Researcher: The target is cingulin from Enterococcus, possibly just one domain of it: MDKNNYDQERARYNRLILENENKSDSLKQEQRKVEEHLYQLKEDLQRGYRTLTMLNEEEKSTENQKIHQNQQQEDEQEYFFRRQIQGLEEAFTESYSSAKKVLEKETEELYRKRGDIPWD

The starting binder is a nanobody: QVQLQESGGGLVQAGGSLRLSCAVSGSSFNIIVPDWYRQAPGKQRELVASLIGNRYPNYADSVKGRFTITRDNAKNTVYLQMNSLKPEDTAVYYCHALVLLLSGTVRLADYWGQGTQVTVSS

A model of the two together, with the target as the first chain:
Amino acid sequence: MDKNNYDQERARYNRLILENENKSDSLKQEQRKVEEHLYQLKEDLQRGYRTLTMLNEEEKSTENQKIHQNQQQEDEQEYFFRRQIQGLEEAFTESYSSAKKVLEKETEELYRKRGDIPWD
Amino acid sequence: QVQLQESGGGLVQAGGSLRLSCAVSGSSFNIIVPDWYRQAPGKQRELVASLIGNRYPNYADSVKGRFTITRDNAKNTVYLQMNSLKPEDTAVYYCHALVLLLSGTVRLADYWGQGTQVTVSS
């Protein structure tokens, strides 16, 4: 195998390493975007349930038990949705962590293969 | 691209059981939220079961206690165990998944299967 073929083979691994670096950056950007959307969703839900609490407090009913039941049902709904969002956060975190580990292993292997190519 | 293919549907008597499978295939993806939907003739498609990650199952009230959603990450397969089947469970069952695509630019995408018929006779 002549020197030109070794240089071409190194260039191929250089391109593959760059592609993995680009994929790693894409993964970090997507993770940040998802985390921001989930944070915004949590804030929107909190604001929504505070509005429902304010509406219950503005109710001019003489039946305090009905207002208490409404508030309790709304609190239970809020707890349910917070638990679902926590589940999504956990699922995404596990997925991004797994993908990062796979990319790290691929990049290590690409560096190793490039380093094995003779110089002359 | 990711493809979803359901199997395990068929005809069963009331009180019986079926296990649906959804094989998820394609290059470089992670399944984030697999779901099962169903659609009976003349009705809207409805969510039956959802599994966020591996730990947060949710079920329609009409199937709670009778259906169980699970997944096998090694096989990229999602299951719906359906017990104590009733005639009203008769529908086309669809697999759906929110996935993280890892080939090319990393992005979220959702995919649907083509459906499998479940018919429960009385």

Where does it sit?

Modeller: On a helical surface. Its CDR2 lies along target residues F80 to E90, CDR1 meets F92 and S95, and CDR3 spans the stretches from K23 to E30 and F92 to A99. Numbering is sequential along each chain, with no antibody scheme. All structures and effects on binding here are computed, reflecting a prediction model's judgement of the interface rather than any measurement.

Researcher: What does I32L+L108I do?

Modeller: It gives a poorer predicted binder. Binder positions 32 in CDR1 and 108 in CDR3 still touch target F92, but hydrogen bonds to target Q84 and K23 disappear elsewhere. Changing the branching of these side chains may shift how the nanobody sits, though neither substitution can be blamed alone.

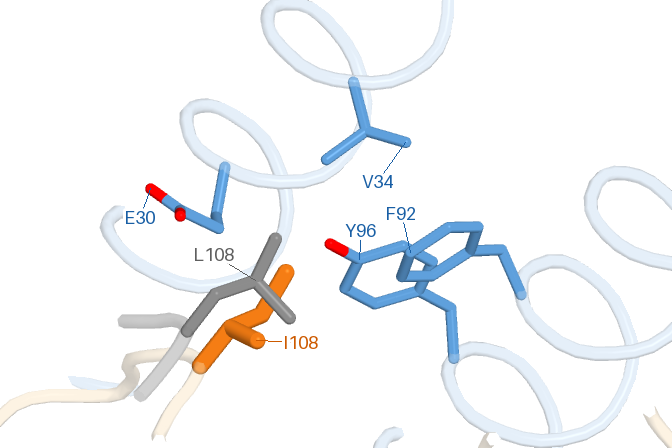
L108I near target E30, V34, F92 and Y96, with the old side chain gray, the new one orange and target residues blue. The close-ups each come from a single predicted structure, whose polar contacts are dashed; the text counts only contacts that most of the models share.

Researcher: And L98G, in CDR3?

Modeller: Predicted binding is far weaker. Binder L98 only grazes target F92, yet with glycine the model cannot place the nanobody reliably. So light a contact hardly explains that; perhaps glycine leaves the loop too flexible.

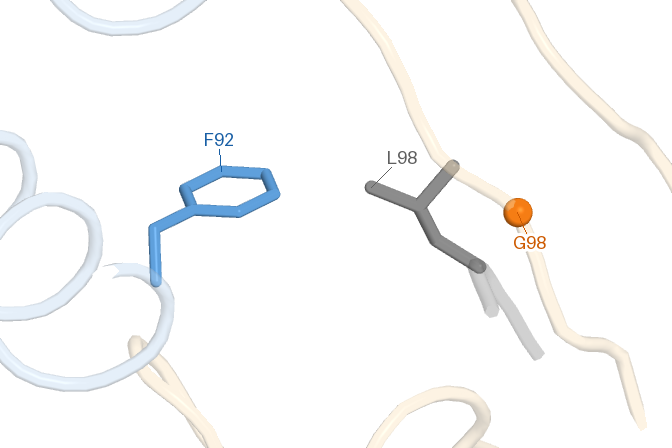
L98G laid onto the earlier design's pose, beside target F92.

Researcher: How does Y56R fare in CDR2?

Modeller: It is about level in the prediction and is not kept. The tyrosine rests against target R83, G87 and E90, hydrogen bonding to E90. Arginine forms a salt bridge with E90, but binder R55 loses its own, and the new positive charge sits near target R83. Gains and losses plausibly cancel.

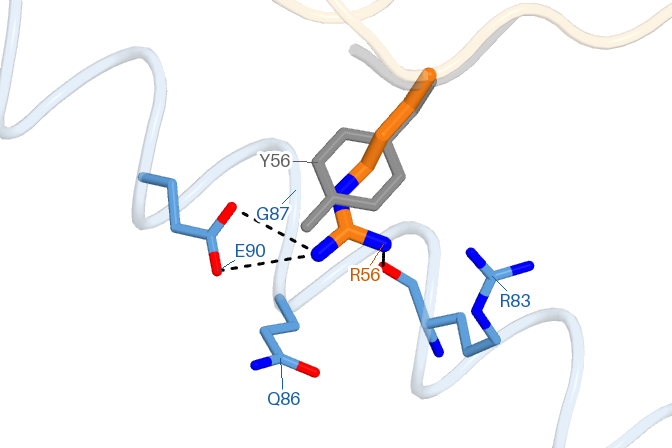
Y56R with target R83, Q86, G87 and E90.

Researcher: What about L100R?

Modeller: That design is far less likely to bind, by the model. In CDR3, L100 lies against target Y96, and with arginine no dependable arrangement emerges. A long, charged side chain probably fits badly where leucine covers an aromatic surface.

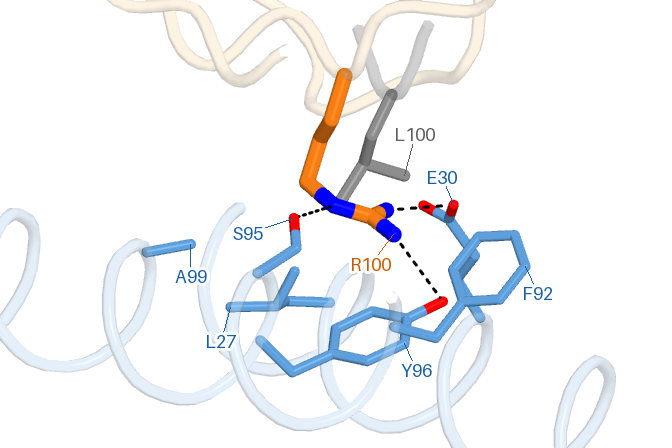
L100R among target L27, E30, F92, S95, Y96 and A99.

Researcher: What happens with N58I?

Modeller: It comes out far behind in the prediction. In CDR2, N58 touches target F80 and hydrogen bonds to Q84; with isoleucine, the binding position becomes uncertain. Isoleucine cannot make that bond, and its branch close to the backbone may fit poorly, but this design cannot separate those explanations.

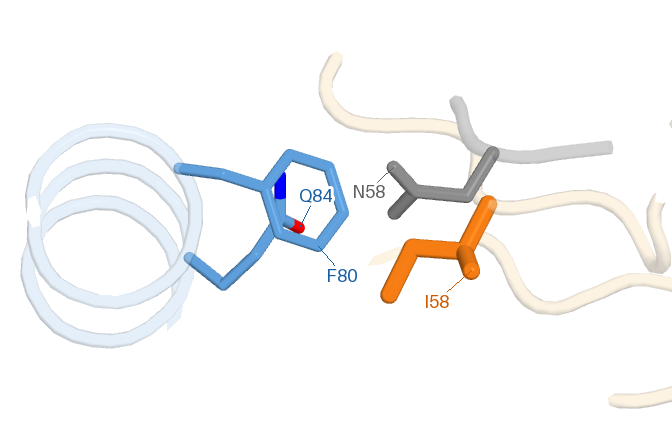
N58I beside target F80 and Q84.

Researcher: And R55I+Y56F, in the same loop?

Modeller: It is a far poorer predicted binder, with no trustworthy placement. The pair removes both the charge that R55 offers target E90 and the hydroxyl of Y56, which also bonds to E90. Leaving that carboxylate without either partner may be the cost.

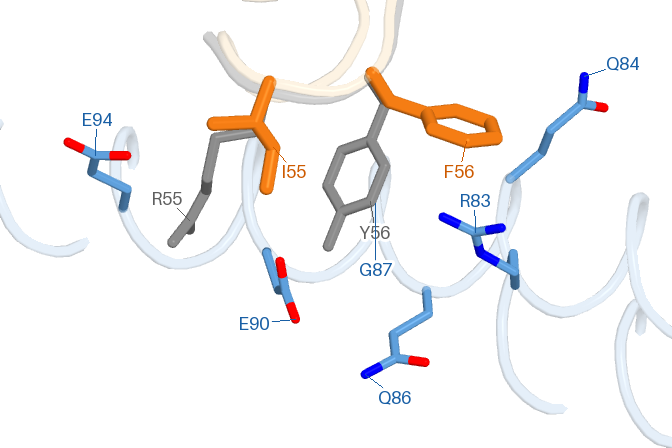
R55I+Y56F with target residues including R83, G87 and E90.

Researcher: What does N30M+I31L do in CDR1?

Modeller: Predicted binding is stronger, and this replaces the starting nanobody as the best design so far. Binder position 30 trades a hydrogen bond to target S95 for packing against S98, A99 and V102. Position 31, previously without a consistent contact, just brushes S95. Binder I32 also gains contact with S95, and binder V106 with target K23. Methionine's flexible, nonpolar reach seems to suit this patch, although the two substitutions share the credit.

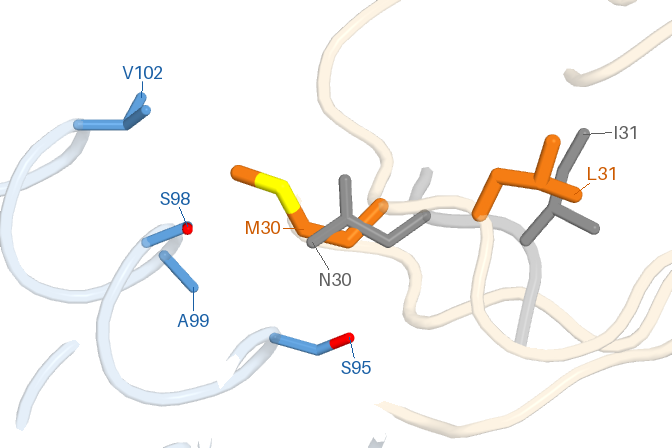
N30M+I31L beside target S95, S98, A99 and V102.

Researcher: From there, what about I52Y+L102E?

Modeller: It is far inferior by the score, and the model finds no convincing complex. Binder I52 in CDR2 lies against target Q84, G87 and L88, while L102 in CDR3 touches target A99 and bonds to K23 through its backbone. Tyrosine may crowd the helix, glutamate may be ill suited to a nonpolar patch, or both.

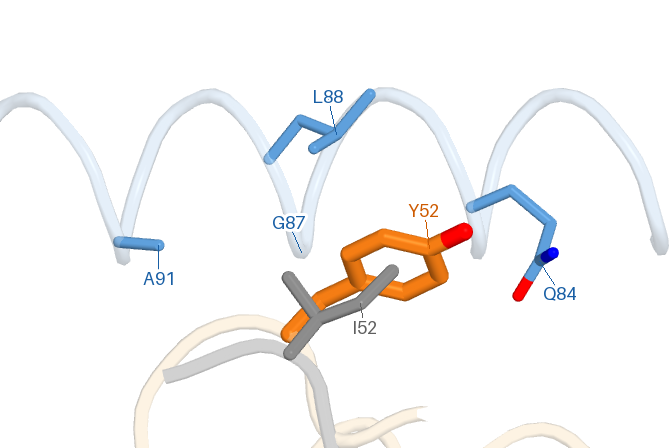
I52Y with target Q84, G87, L88 and A91.

Researcher: And L101D, in CDR3?

Modeller: It comes out ahead in the prediction and is carried forward. Neither residue makes a lasting target contact, and the only gain is binder M30 touching target S95, so the contacts explain little. Aspartate may suit an exposed position better, or favor a useful loop shape.

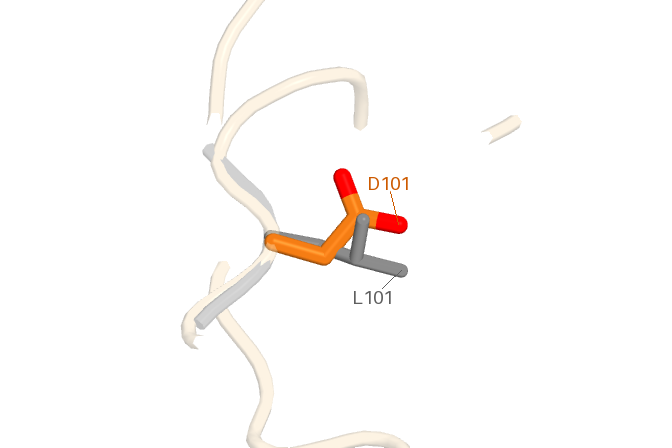
L101D, with no target residue close enough to draw.

Researcher: How does M30N+Y56F compare?

Modeller: It is less likely to bind, by the model, than the best design so far. Binder N30 touches target S95 and bonds to its backbone but gives up S98, A99 and V102. Binder F56 stays against target G87 and E90, without the hydrogen bond or the R83 contact. Elsewhere, binder L100 gains target S95, while binder I32 and L98 lose A91 and F92 respectively. Reduced packing could explain the result, but either substitution may be responsible.

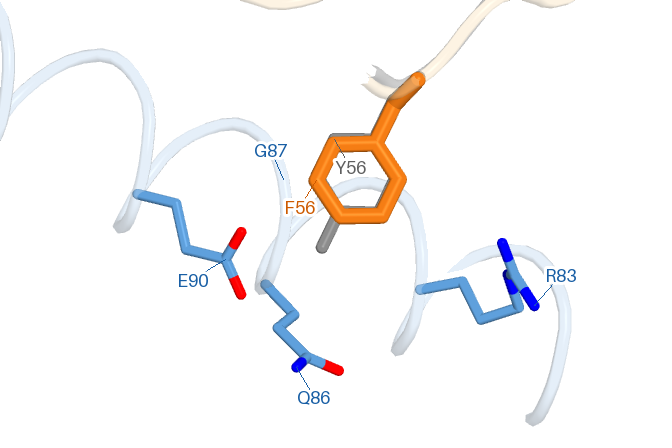
Y56F beside target R83, Q86, G87 and E90.

Researcher: What comes of Y56M+L98V?

Modeller: Predicted binding is about the same, so neither is adopted. Binder M56 touches target Q84 and G87, abandoning R83 and E90. Binder V98 falls short of target F92, and M30 slips off target S95. Unless the substitutions offset each other, the tyrosine's hydrogen bond and the leucine's F92 contact look dispensable. Valine may support the loop in a way glycine cannot.

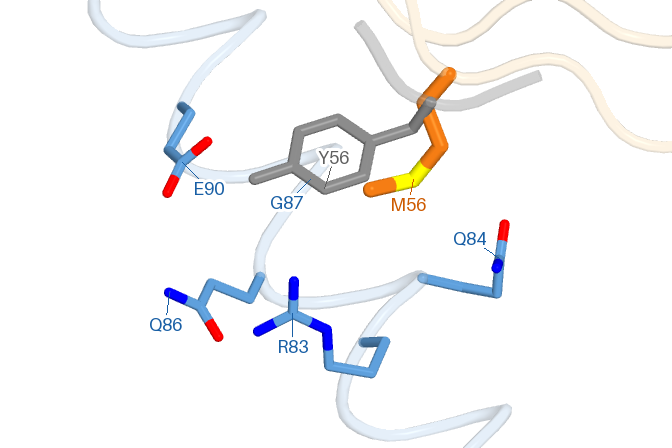
Y56M with target R83, Q84, Q86, G87 and E90.

Researcher: And D110S?

Modeller: It is roughly equal by the score, and D110 stays. This CDR3 position has no regular contact with the target in either form, which may be why its charge matters little. Binder I32 loses target A91 at no evident cost.

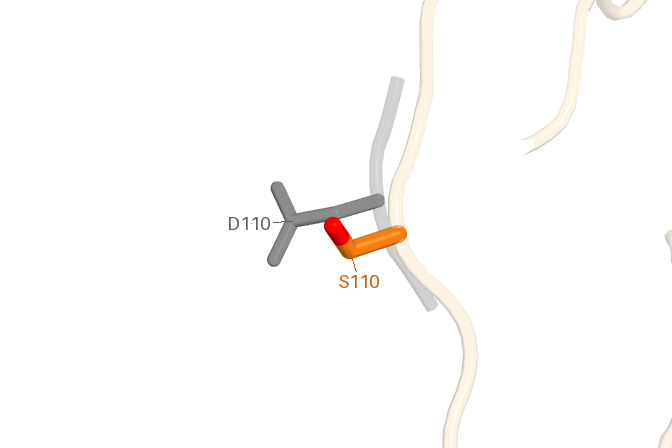
D110S, with no target residue near enough to show.

Researcher: What does M30F+N58L do?

Modeller: It is about as likely to bind, by the model, and is not retained. Binder F30 keeps target S98 and A99 but loses S95 and V102; binder L58 keeps target F80 without the Q84 hydrogen bond. Other CDR2 contacts rearrange: the backbones of G53 and Y56 now bond to target Q84, which I52 leaves, and N54 takes over target G87 from I52 and Y56. That may compensate, and it suggests the trouble with N58I involves shape as well as lost polarity.

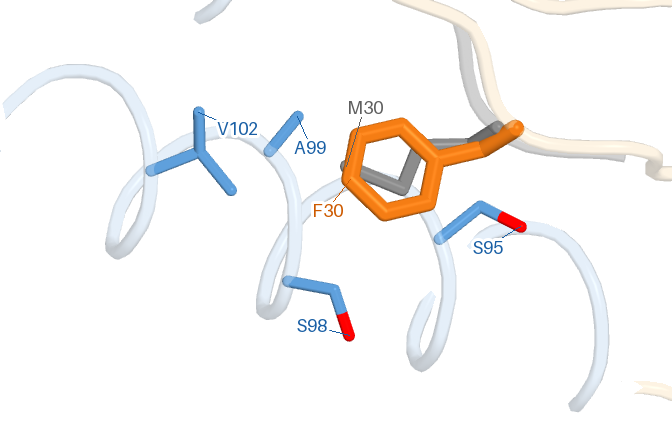
M30F beside target S95, S98, A99 and V102.

Researcher: How about G53N+L102F?

Modeller: It is a better predicted binder and becomes the best design so far. In CDR2, G53 only skims target A91, whereas N53 bonds to the backbone of target R83 and rests on G87. In CDR3, F102 keeps the backbone bond to target K23 and extends its packing from A99 to V102 and L103. The backbone of binder S103 also bonds to K23, and binder L100 gains target S95. Binder I52 and Y56 let go of G87, and I52 of Q84. Both the broader ring and the new polar group may contribute.

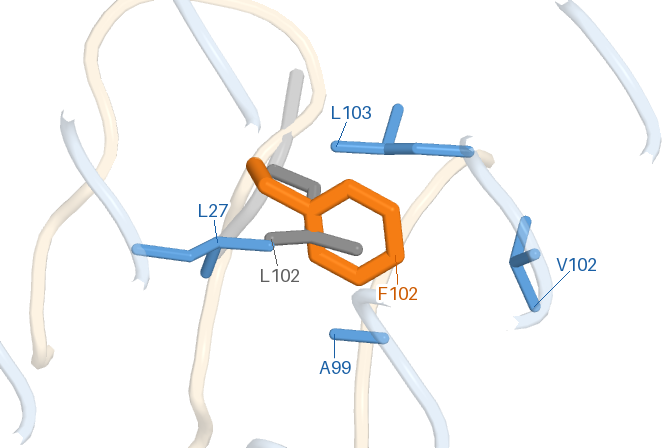
L102F with target L27, A99, V102 and L103.

Researcher: And I32F, in CDR1?

Modeller: Predicted binding is far weaker. Binder F32 still touches target A91 and F92 but loses S95, and binder L98 comes off F92. Binder N53 switches its hydrogen bond from target R83 to E90, while I52 regains target G87. The ring is probably too bulky here and disturbs neighboring loops.

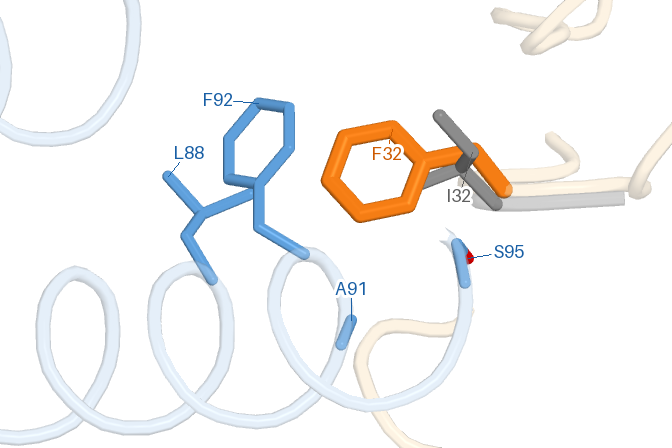
I32F among target L88, A91, F92 and S95.

Researcher: Which design is best overall?

Modeller: N30M+I31L+G53N+L101D+L102F, a far better predicted binder than the start, with a confidently modelled interface: QVQLQESGGGLVQAGGSLRLSCAVSGSSFMLIVPDWYRQAPGKQRELVASLINNRYPNYADSVKGRFTITRDNAKNTVYLQMNSLKPEDTAVYYCHALVLDFSGTVRLADYWGQGTQVTVSS

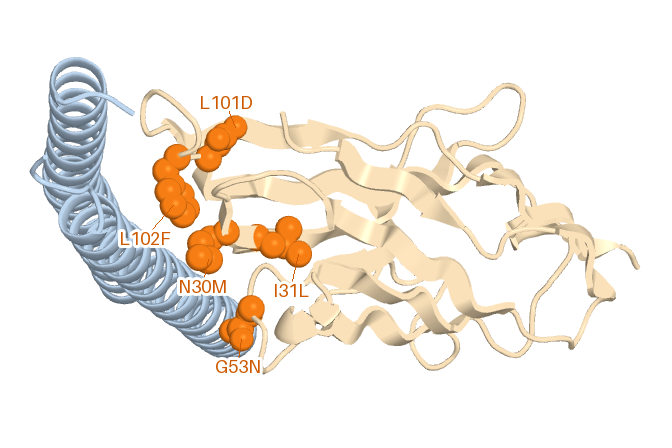
The whole final complex, target pale blue and binder pale orange, with side chains that differ from the start as orange spheres.

Researcher: What does this target want from a binder?

Modeller: The predictions favor closely fitting nonpolar side chains: binder I32, L98 and L108 around target F92, binder L100 against Y96, and binder V106 against S26 and L27. They also favor binder M30 and F102 covering the target patch around A99, though each arrives with a second substitution. Polar contacts flank this core: binder R55 pairs with target E90, binder N53 bonds to the R83 backbone, and the CDR3 backbone holds target K23. Away from the contacts, aspartate is preferred to leucine at binder position 101.

Binder positions 56 and 110 tolerate some variety. The model disfavors phenylalanine at 32, isoleucine at 58, glycine at 98 and arginine at 100. On evidence from pairs alone, it also argues against I32L+L108I, I52Y+L102E and removing both of target E90's partners together.